Mutating a nanobody against a bacterial PEGA domain-containing protein

The target was a bacterial PEGA domain-containing protein: MSYEYLVVKFPQQRPVLLNGEPMGETNVKLELEGGSYEVTLGPPPDFKPEKHQIDLRHTAASRPLRIEFEVI

The starting nanobody, numbered sequentially along its chain, was: QVQLQESGGGLVQAGGSLRLSCKASGITISPYIMTWYRQAPGKERELVALISKRSRTYTVDSVKGRFTISRDNVQNTVYLEMNNLKPEDTAVYYCNAHNRSRKEDYWGQGTQVTVSS

The predicted pose of the binder on its target:
Amino acid sequence: MSYEYLVVKFPQQRPVLLNGEPMGETNVKLELEGGSYEVTLGPPPDFKPEKHQIDLRHTAASRPLRIEFEVI
Amino acid sequence: QVQLQESGGGLVQAGGSLRLSCKASGITISPYIMTWYRQAPGKERELVALISKRSRTYTVDSVKGRFTISRDNVQNTVYLEMNNLKPEDTAVYYCNAHNRSRKEDYWGQGTQVTVSS
Repeated sequence: MSYEYLVVKFPQQRPVLLNGEPMGETNVKLELEGGSYEVTLGPPPDFKPEKHQIDLRHTAASRPLRIEFEVI
Repeated sequence: QVQLQESGGGLVQAGGSLRLSCKASGITISPYIMTWYRQAPGKERELVALISKRSRTYTVDSVKGRFTISRDNVQNTVYLEMNNLKPEDTAVYYCNAHNRSRKEDYWGQGTQVTVSS
């Protein structure tokens, strides 16, 4: 099985929720099945945007997709 | 009105165990992500464990293997099973209920856990 790679950036360590399910944490490289994900962070809701909708494909361990949340 | 009531805290010696409970009233917890936080004196509140609506869990590295979050939607209660407690686990522990689509975020008042060496 081949995997895709995602890094979710945020100033704090926070659980990363994929389609509402905890699948990792911020600021570390996540190894995931490819596909569409709604990406959010665990509470509190002190981040923006509220979500990222992504289609995770065409990544590599050395070149993960990078997305970012900012503190409100 | 909505209340989250934590209980089960107390004084325990290092290596000991405690089970925290968070009983909800005024809401049913089933559509909420439930989270335990803790805050030690002089420190920022930090996430400890999270349980999704479908009962998938996340725990922070500092307590992984020692703490377990669970939920009982029938009893409207969330638990934190804490084993092999260490002095650095000393904090006030807070329960949180969150629903993003409803824009709801509820907090309990906390329960003190004190771990002596």

All structures and binding outcomes described here were computed predictions, and none came from an experiment.

The first variant carried Tyr58→Val in the binder's CDR2, where the tyrosine lay against the target's Pro15, Pro22 and Glu25. Predicted affinity fell sharply, and the nanobody could no longer be placed on the target with confidence. Aromatic rings stack well on prolines, and a short, branched valine probably could not cover the same surface. The starting design remained the running best.

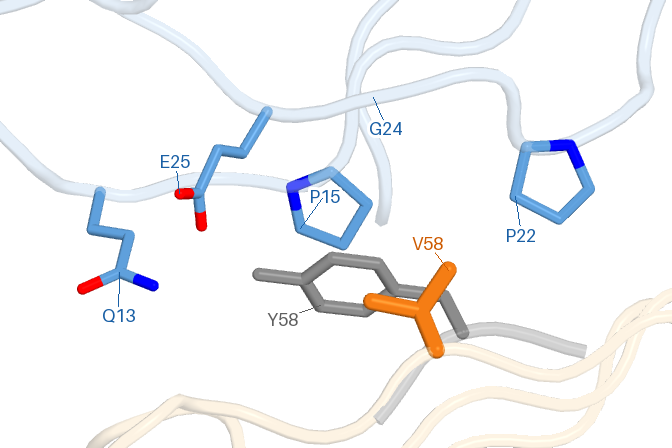
Tyr58→Val with target Gln13, Pro15, Pro22, Gly24 and Glu25; close-ups show the old side chain in gray, the new one in orange and target residues in blue. Throughout, dashed lines are the polar contacts of just the one model drawn; the description keeps to bonds found in a majority of the models.

Next door in CDR2, Thr57→Ser trimmed a side chain that only grazed the target's Pro22. Computed binding was essentially unchanged. Serine brushed the proline just as lightly, suggesting that the threonine's methyl group contributed little, and the mutation was not kept.

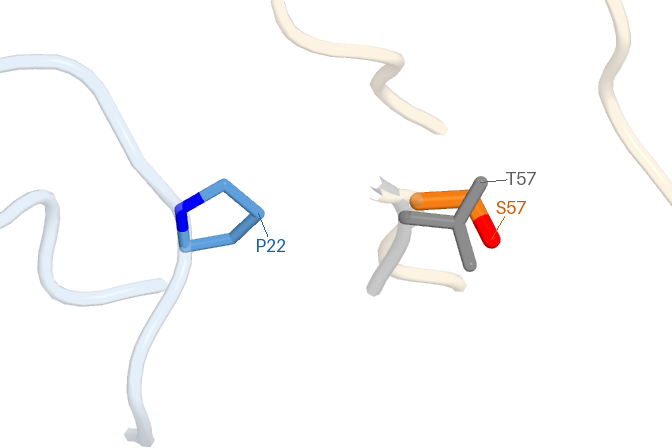
Thr57→Ser beside the target's Pro22.

Ser52→Lys replaced a CDR2 serine that sat against the target's Glu21 and hydrogen-bonded to it. The mutation was expected to reduce affinity greatly, and no reliable binding geometry emerged. Although lysine complements glutamate in charge, its long chain was probably a poor fit where a small hydroxyl had bonded at close range.

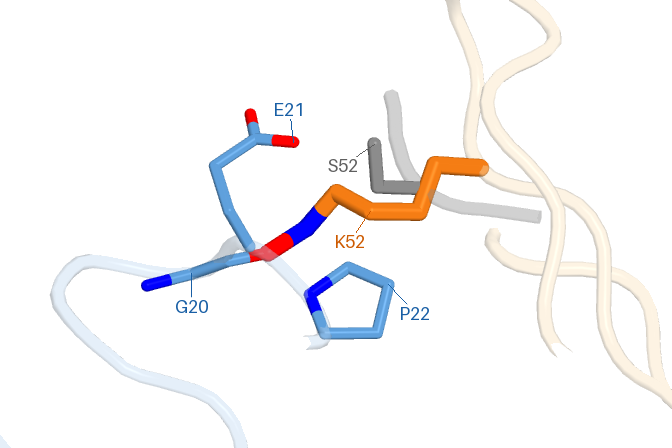
Ser52→Lys with target Gly20, Glu21 and Pro22.

In CDR3, His98→Glu altered a residue with no consistent contact with the target. Predicted affinity held about level, so the running best stayed as it was. The glutamate found no steady partner either. Nearby, the binder's Arg100 gave up its salt bridge to target Glu38 and its packing against Thr40 for hydrogen bonds to the target's Thr40 and Leu41 backbone, perhaps a roughly even trade.

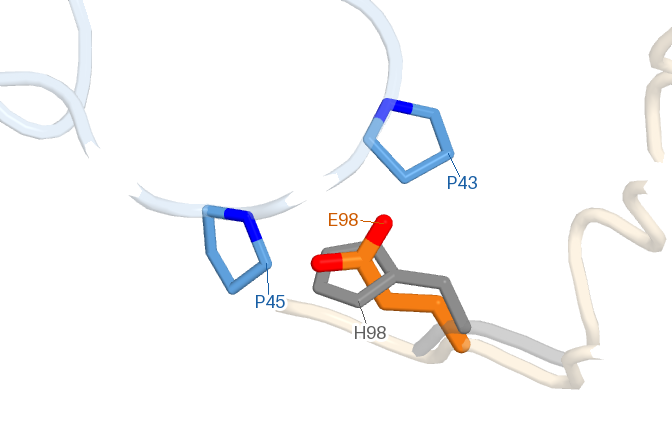
His98→Glu with the target's Pro43 and Pro45.

Ser52→His put an imidazole in place of the CDR2 hydroxyl that bonded to target Glu21. Computed binding went down steeply, leaving no trustworthy model of the complex. Histidine can form hydrogen bonds, but its ring was probably too bulky to make this one from the serine's position.

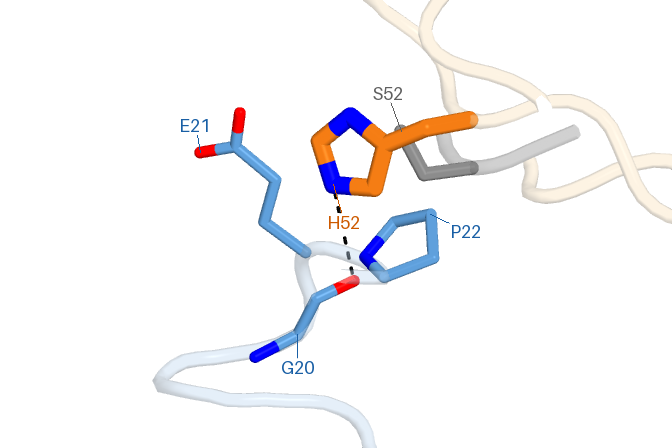
Ser52→His near target Gly20, Glu21 and Pro22.

Leu50→Phe enlarged a CDR2 side chain that rested on the target's Pro22. Predicted affinity rose, and this variant became the running best. The ring reached target Pro15 and Leu17 on a strand and Gly42 and Pro43 in a loop, a largely nonpolar patch that plausibly suited a broad hydrophobic face.

Elsewhere in the binder, the Arg54 backbone gained a hydrogen bond to target Glu21, and Arg100 settled against target Phe47 and Glu50. Binder Tyr58 lost touch with target Pro22 and Glu25, while framework Asp61 was no longer near the like charge of that glutamate.

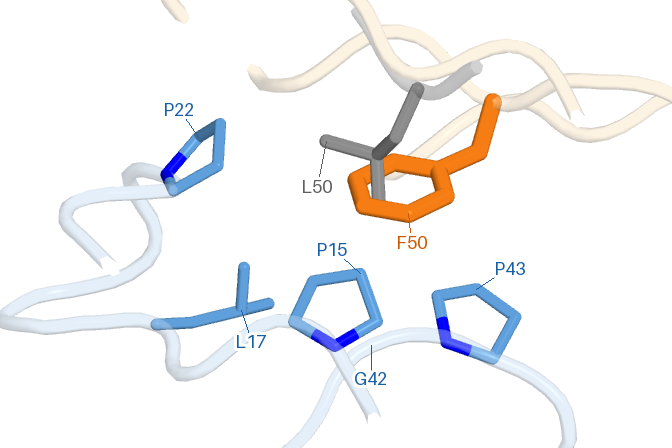
Leu50→Phe among target Pro15, Leu17, Pro22, Gly42 and Pro43.

With Phe50 in place, Ile33→Leu reshaped a CDR1 residue that only skimmed the target's Leu17 and Pro43. This was expected to enhance affinity and was carried forward. Leucine packed properly against Pro43, probably because moving the branch point outward gave a closer fit. Binder Phe50 also picked up target Pro22. The binder's Arg100 regained its salt bridge to target Glu38, although it left the target's Phe47 and approached its positively charged Lys51.

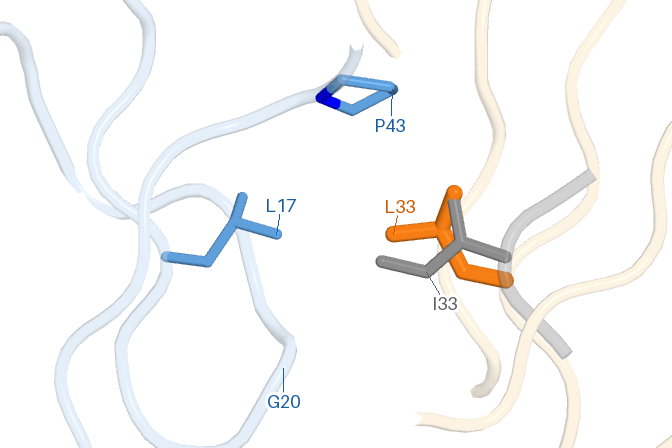
Ile33→Leu with target Leu17, Gly20 and Pro43.

Arg54→Tyr changed the CDR2 residue that lay along target Glu21 and bonded to it through the binder's backbone. Predicted affinity fell a long way. Tyrosine still rested on the glutamate, but the backbone hydrogen bond was gone. That loss, together with the removal of a positive charge beside an acidic residue, was the likely cost.

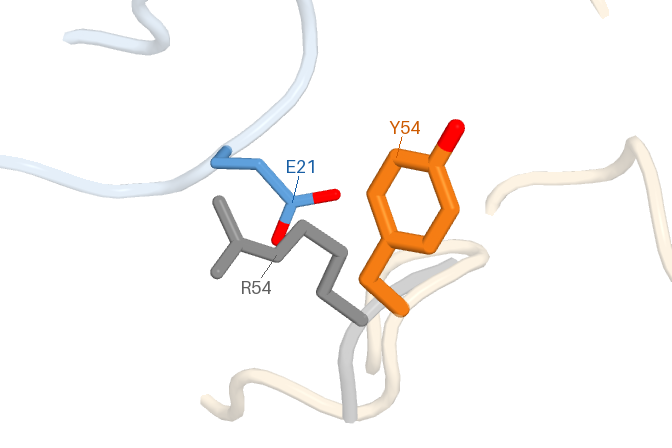
Arg54→Tyr beside the target's Glu21.

Ser52→Thr added a methyl group to the binder serine that hydrogen-bonded to target Glu21. Computed binding went down. Despite keeping a hydroxyl, threonine missed that bond and only brushed the target's Gly20 and Pro22. Binder Arg54 exchanged its backbone bond to Glu21 for a salt bridge, and binder His98 reached target Pro45. The extra branch seemed to disturb the local geometry by more than these new contacts could repay.

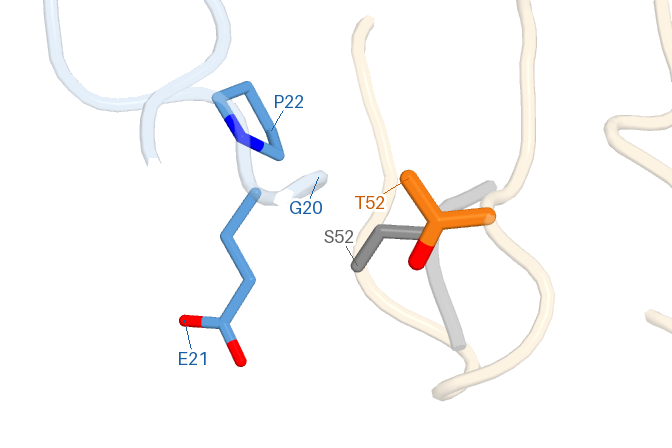
Ser52→Thr alongside target Gly20, Glu21 and Pro22.

Ser52→Glu substituted a carboxylate for the same hydroxyl, the partner of target Glu21. A large fall in predicted affinity followed, and the nanobody's placement became uncertain. The added length probably crowded the site, as suspected for lysine, with repulsion between the glutamates as a further penalty.

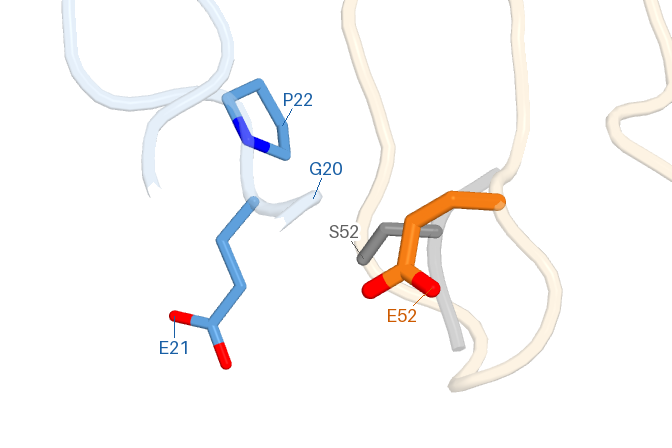
Ser52→Glu with the target's Gly20, Glu21 and Pro22.

Ser52→Gly removed the side chain that bonded to target Glu21 altogether. Computed binding went far down. Glycine made only glancing contact with target Gly20 and Glu21. The backbones of binder Lys53 and Arg56 gained hydrogen bonds to Glu21, and binder Leu33 reached target Leu17, but Arg100 in CDR3 lost its salt bridge to target Glu38. Smallness alone was apparently insufficient: the position seemed to need the hydroxyl too, and glycine may also have loosened the loop.

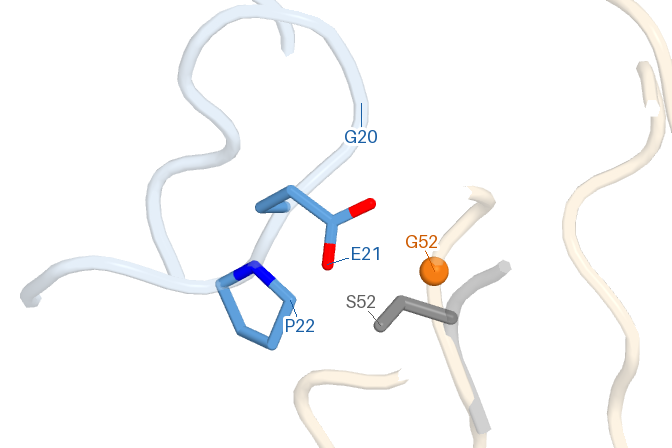
Ser52→Gly near the target's Gly20, Glu21 and Pro22.

Phe50→Tyr added a hydroxyl to the CDR2 ring that covered target Pro15, Leu17, Pro22, Gly42 and Pro43. The change was expected to reduce affinity severely, and the nanobody shifted on the target. Tyrosine kept Pro15 and Pro22 and hydrogen-bonded to the backbone of target Met23 and Gly24, but left the rest of the patch. Binder Leu33 moved from Pro43 to Pro22, and binder Arg54 lost hold of target Glu21, although framework Tyr37 gained a bond to the Pro43 backbone. The hydroxyl probably could not be accommodated on the nonpolar patch and found partners only by displacing the interface.

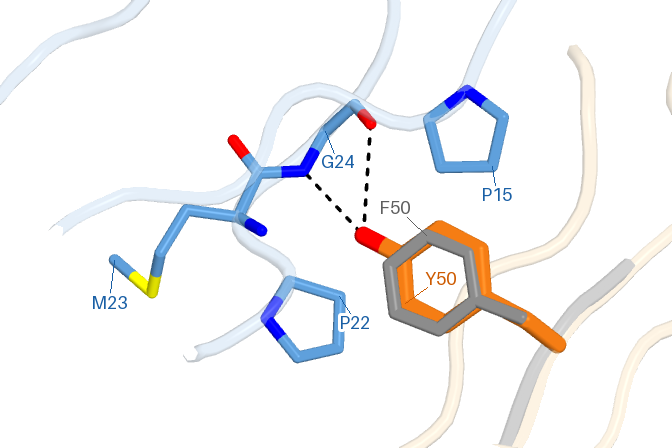
Phe50→Tyr with target Pro15, Pro22, Met23 and Gly24, the previous binder superimposed on the new pose.

His98→Tyr placed a larger aromatic ring at the CDR3 position where histidine made no lasting target contact. Computed binding went up, and Tyr98 joined Leu33 and Phe50 in the running best. The tyrosine lay against Pro45 in a target loop, with no other contacts changing. The gain most likely came from this added packing of a ring on a proline.

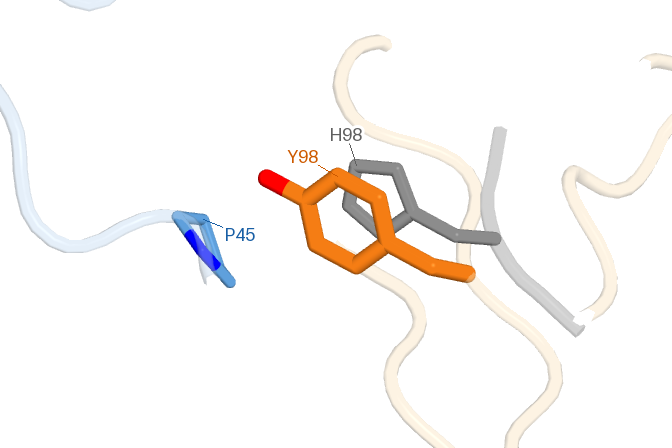
His98→Tyr beside the target's Pro45.

Tyr98→Leu then exchanged the ring lying on target Pro45 for an aliphatic side chain. Predicted affinity fell. Leucine made no steady contact with the target, and binder Arg100 lost its salt bridge to target Glu38 while moving onto target Phe47. Hydrophobicity alone did not seem to replace the reach and flat face of tyrosine.

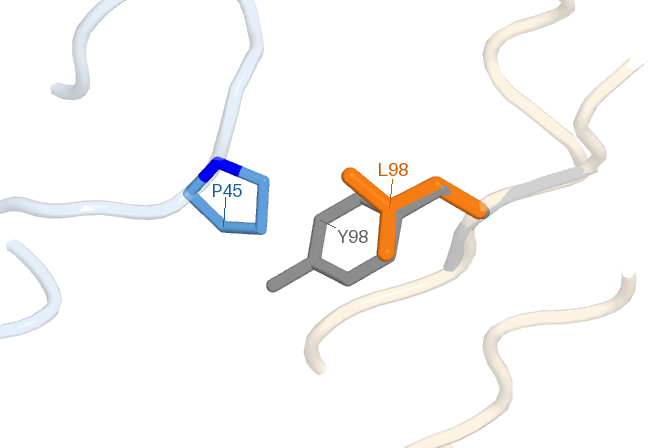
Tyr98→Leu with the target's Pro45.

In CDR1, Thr35→Leu lengthened a residue that was tucked against the target's Pro43. Computed binding went down heavily. The nanobody adopted a different pose, with the leucine against target Pro15 instead, which suggested that the original arrangement had little room for a larger side chain here.

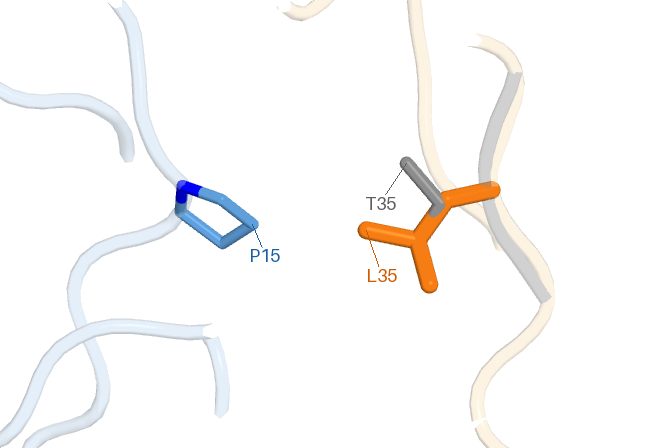
Thr35→Leu with target Pro15, the previous binder superimposed on the new pose.

Thr35→Tyr offered an aromatic ring in place of that same threonine against target Pro43. Predicted affinity fell drastically, and no binding mode could be assigned with confidence. As with leucine, crowding was the likely cause. A neighboring proline apparently rewarded a ring only where there was space for one.

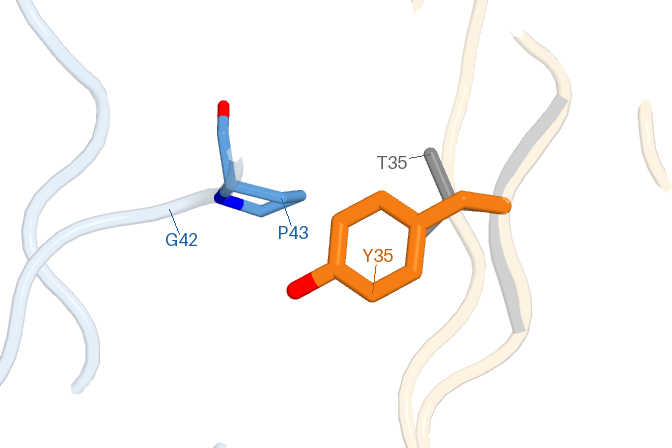
Thr35→Tyr with target Gly42 and Pro43, the variant superimposed on the earlier design's pose.

Arg100→Phe replaced the CDR3 arginine that formed a salt bridge with target Glu38 and lay against target Glu50 and Lys51, close to the lysine's like charge. The mutation was expected to reduce affinity. Phenylalanine packed against the target's Thr40, Phe47 and Lys51, while binder Thr35 lost contact with target Pro43. The new packing and the relief from repulsion probably did not make up for losing a positive charge near the glutamates.

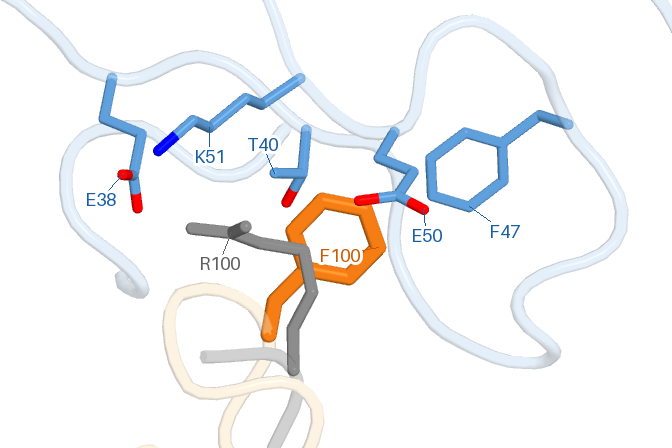
Arg100→Phe among target Glu38, Thr40, Phe47, Glu50 and Lys51.

Phe50→Leu restored the original CDR2 residue, now alongside Leu33 and Tyr98, in place of the ring spanning target Pro15, Leu17, Pro22, Gly42 and Pro43. Computed binding went down. Leucine reached only Pro22, and binder Arg54 lost its backbone bond to target Glu21. The binder's framework residues Tyr37 and Leu47 took up contacts with Pro43 and Pro15, respectively, but apparently could not substitute for a ring bridging the patch.

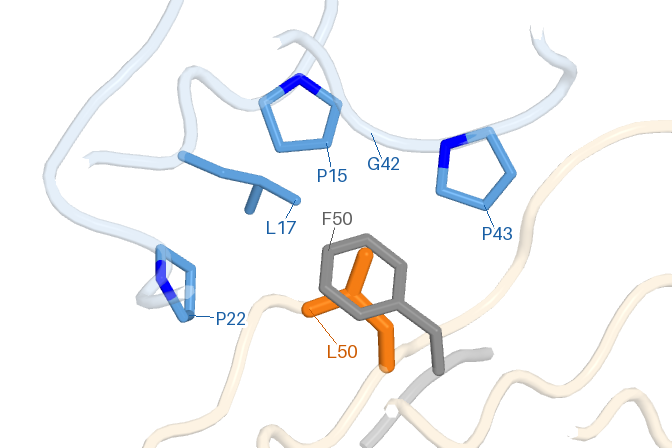
Phe50→Leu with target Pro15, Leu17, Pro22, Gly42 and Pro43.

The best design overall combined Ile33→Leu, Leu50→Phe and His98→Tyr. Its predicted affinity was far above that of the starting nanobody, and its interface was modelled with confidence.

Its sequence was: QVQLQESGGGLVQAGGSLRLSCKASGITISPYLMTWYRQAPGKERELVAFISKRSRTYTVDSVKGRFTISRDNVQNTVYLEMNNLKPEDTAVYYCNAYNRSRKEDYWGQGTQVTVSS

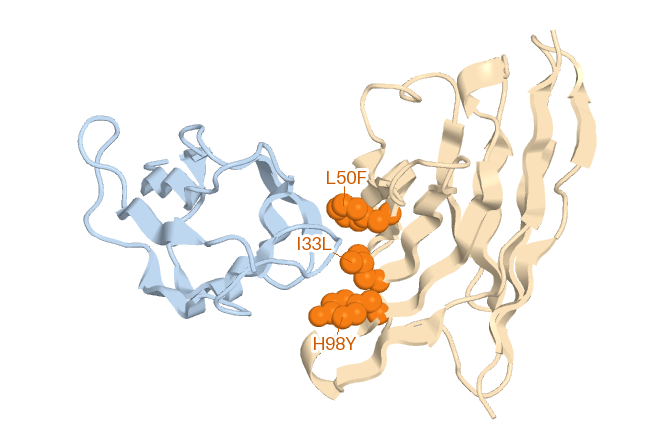
The final complex, with the target in pale blue, the binder in pale orange and the side chains that differ from the start as orange spheres.

Taken together, the predictions favored a binder that covered this target's prolines with well-fitted, largely nonpolar side chains. Phenylalanine at binder position 50 spanned target Pro15, Leu17, Pro22, Gly42 and Pro43. Around it, the binder's Tyr58 covered Pro15, its Arg56 lay on Pro22, its Leu33 and compact Thr35 met Pro43, and its Tyr98 reached target Pro45. The favored polar contacts centered on the target's glutamates, with binder Ser52 and Arg54 holding Glu21 and binder Arg100 pairing with Glu38.

The predictions disfavored every replacement tried for binder Ser52, with threonine the least damaging, as well as extra bulk at position 35, a ring hydroxyl at 50, and the aromatic substitutes tried for the arginines at 54 and 100. Exchanging the binder's rings at 50, 58 or 98 for smaller aliphatic side chains also lowered computed binding, whereas position 57 accepted serine with little effect.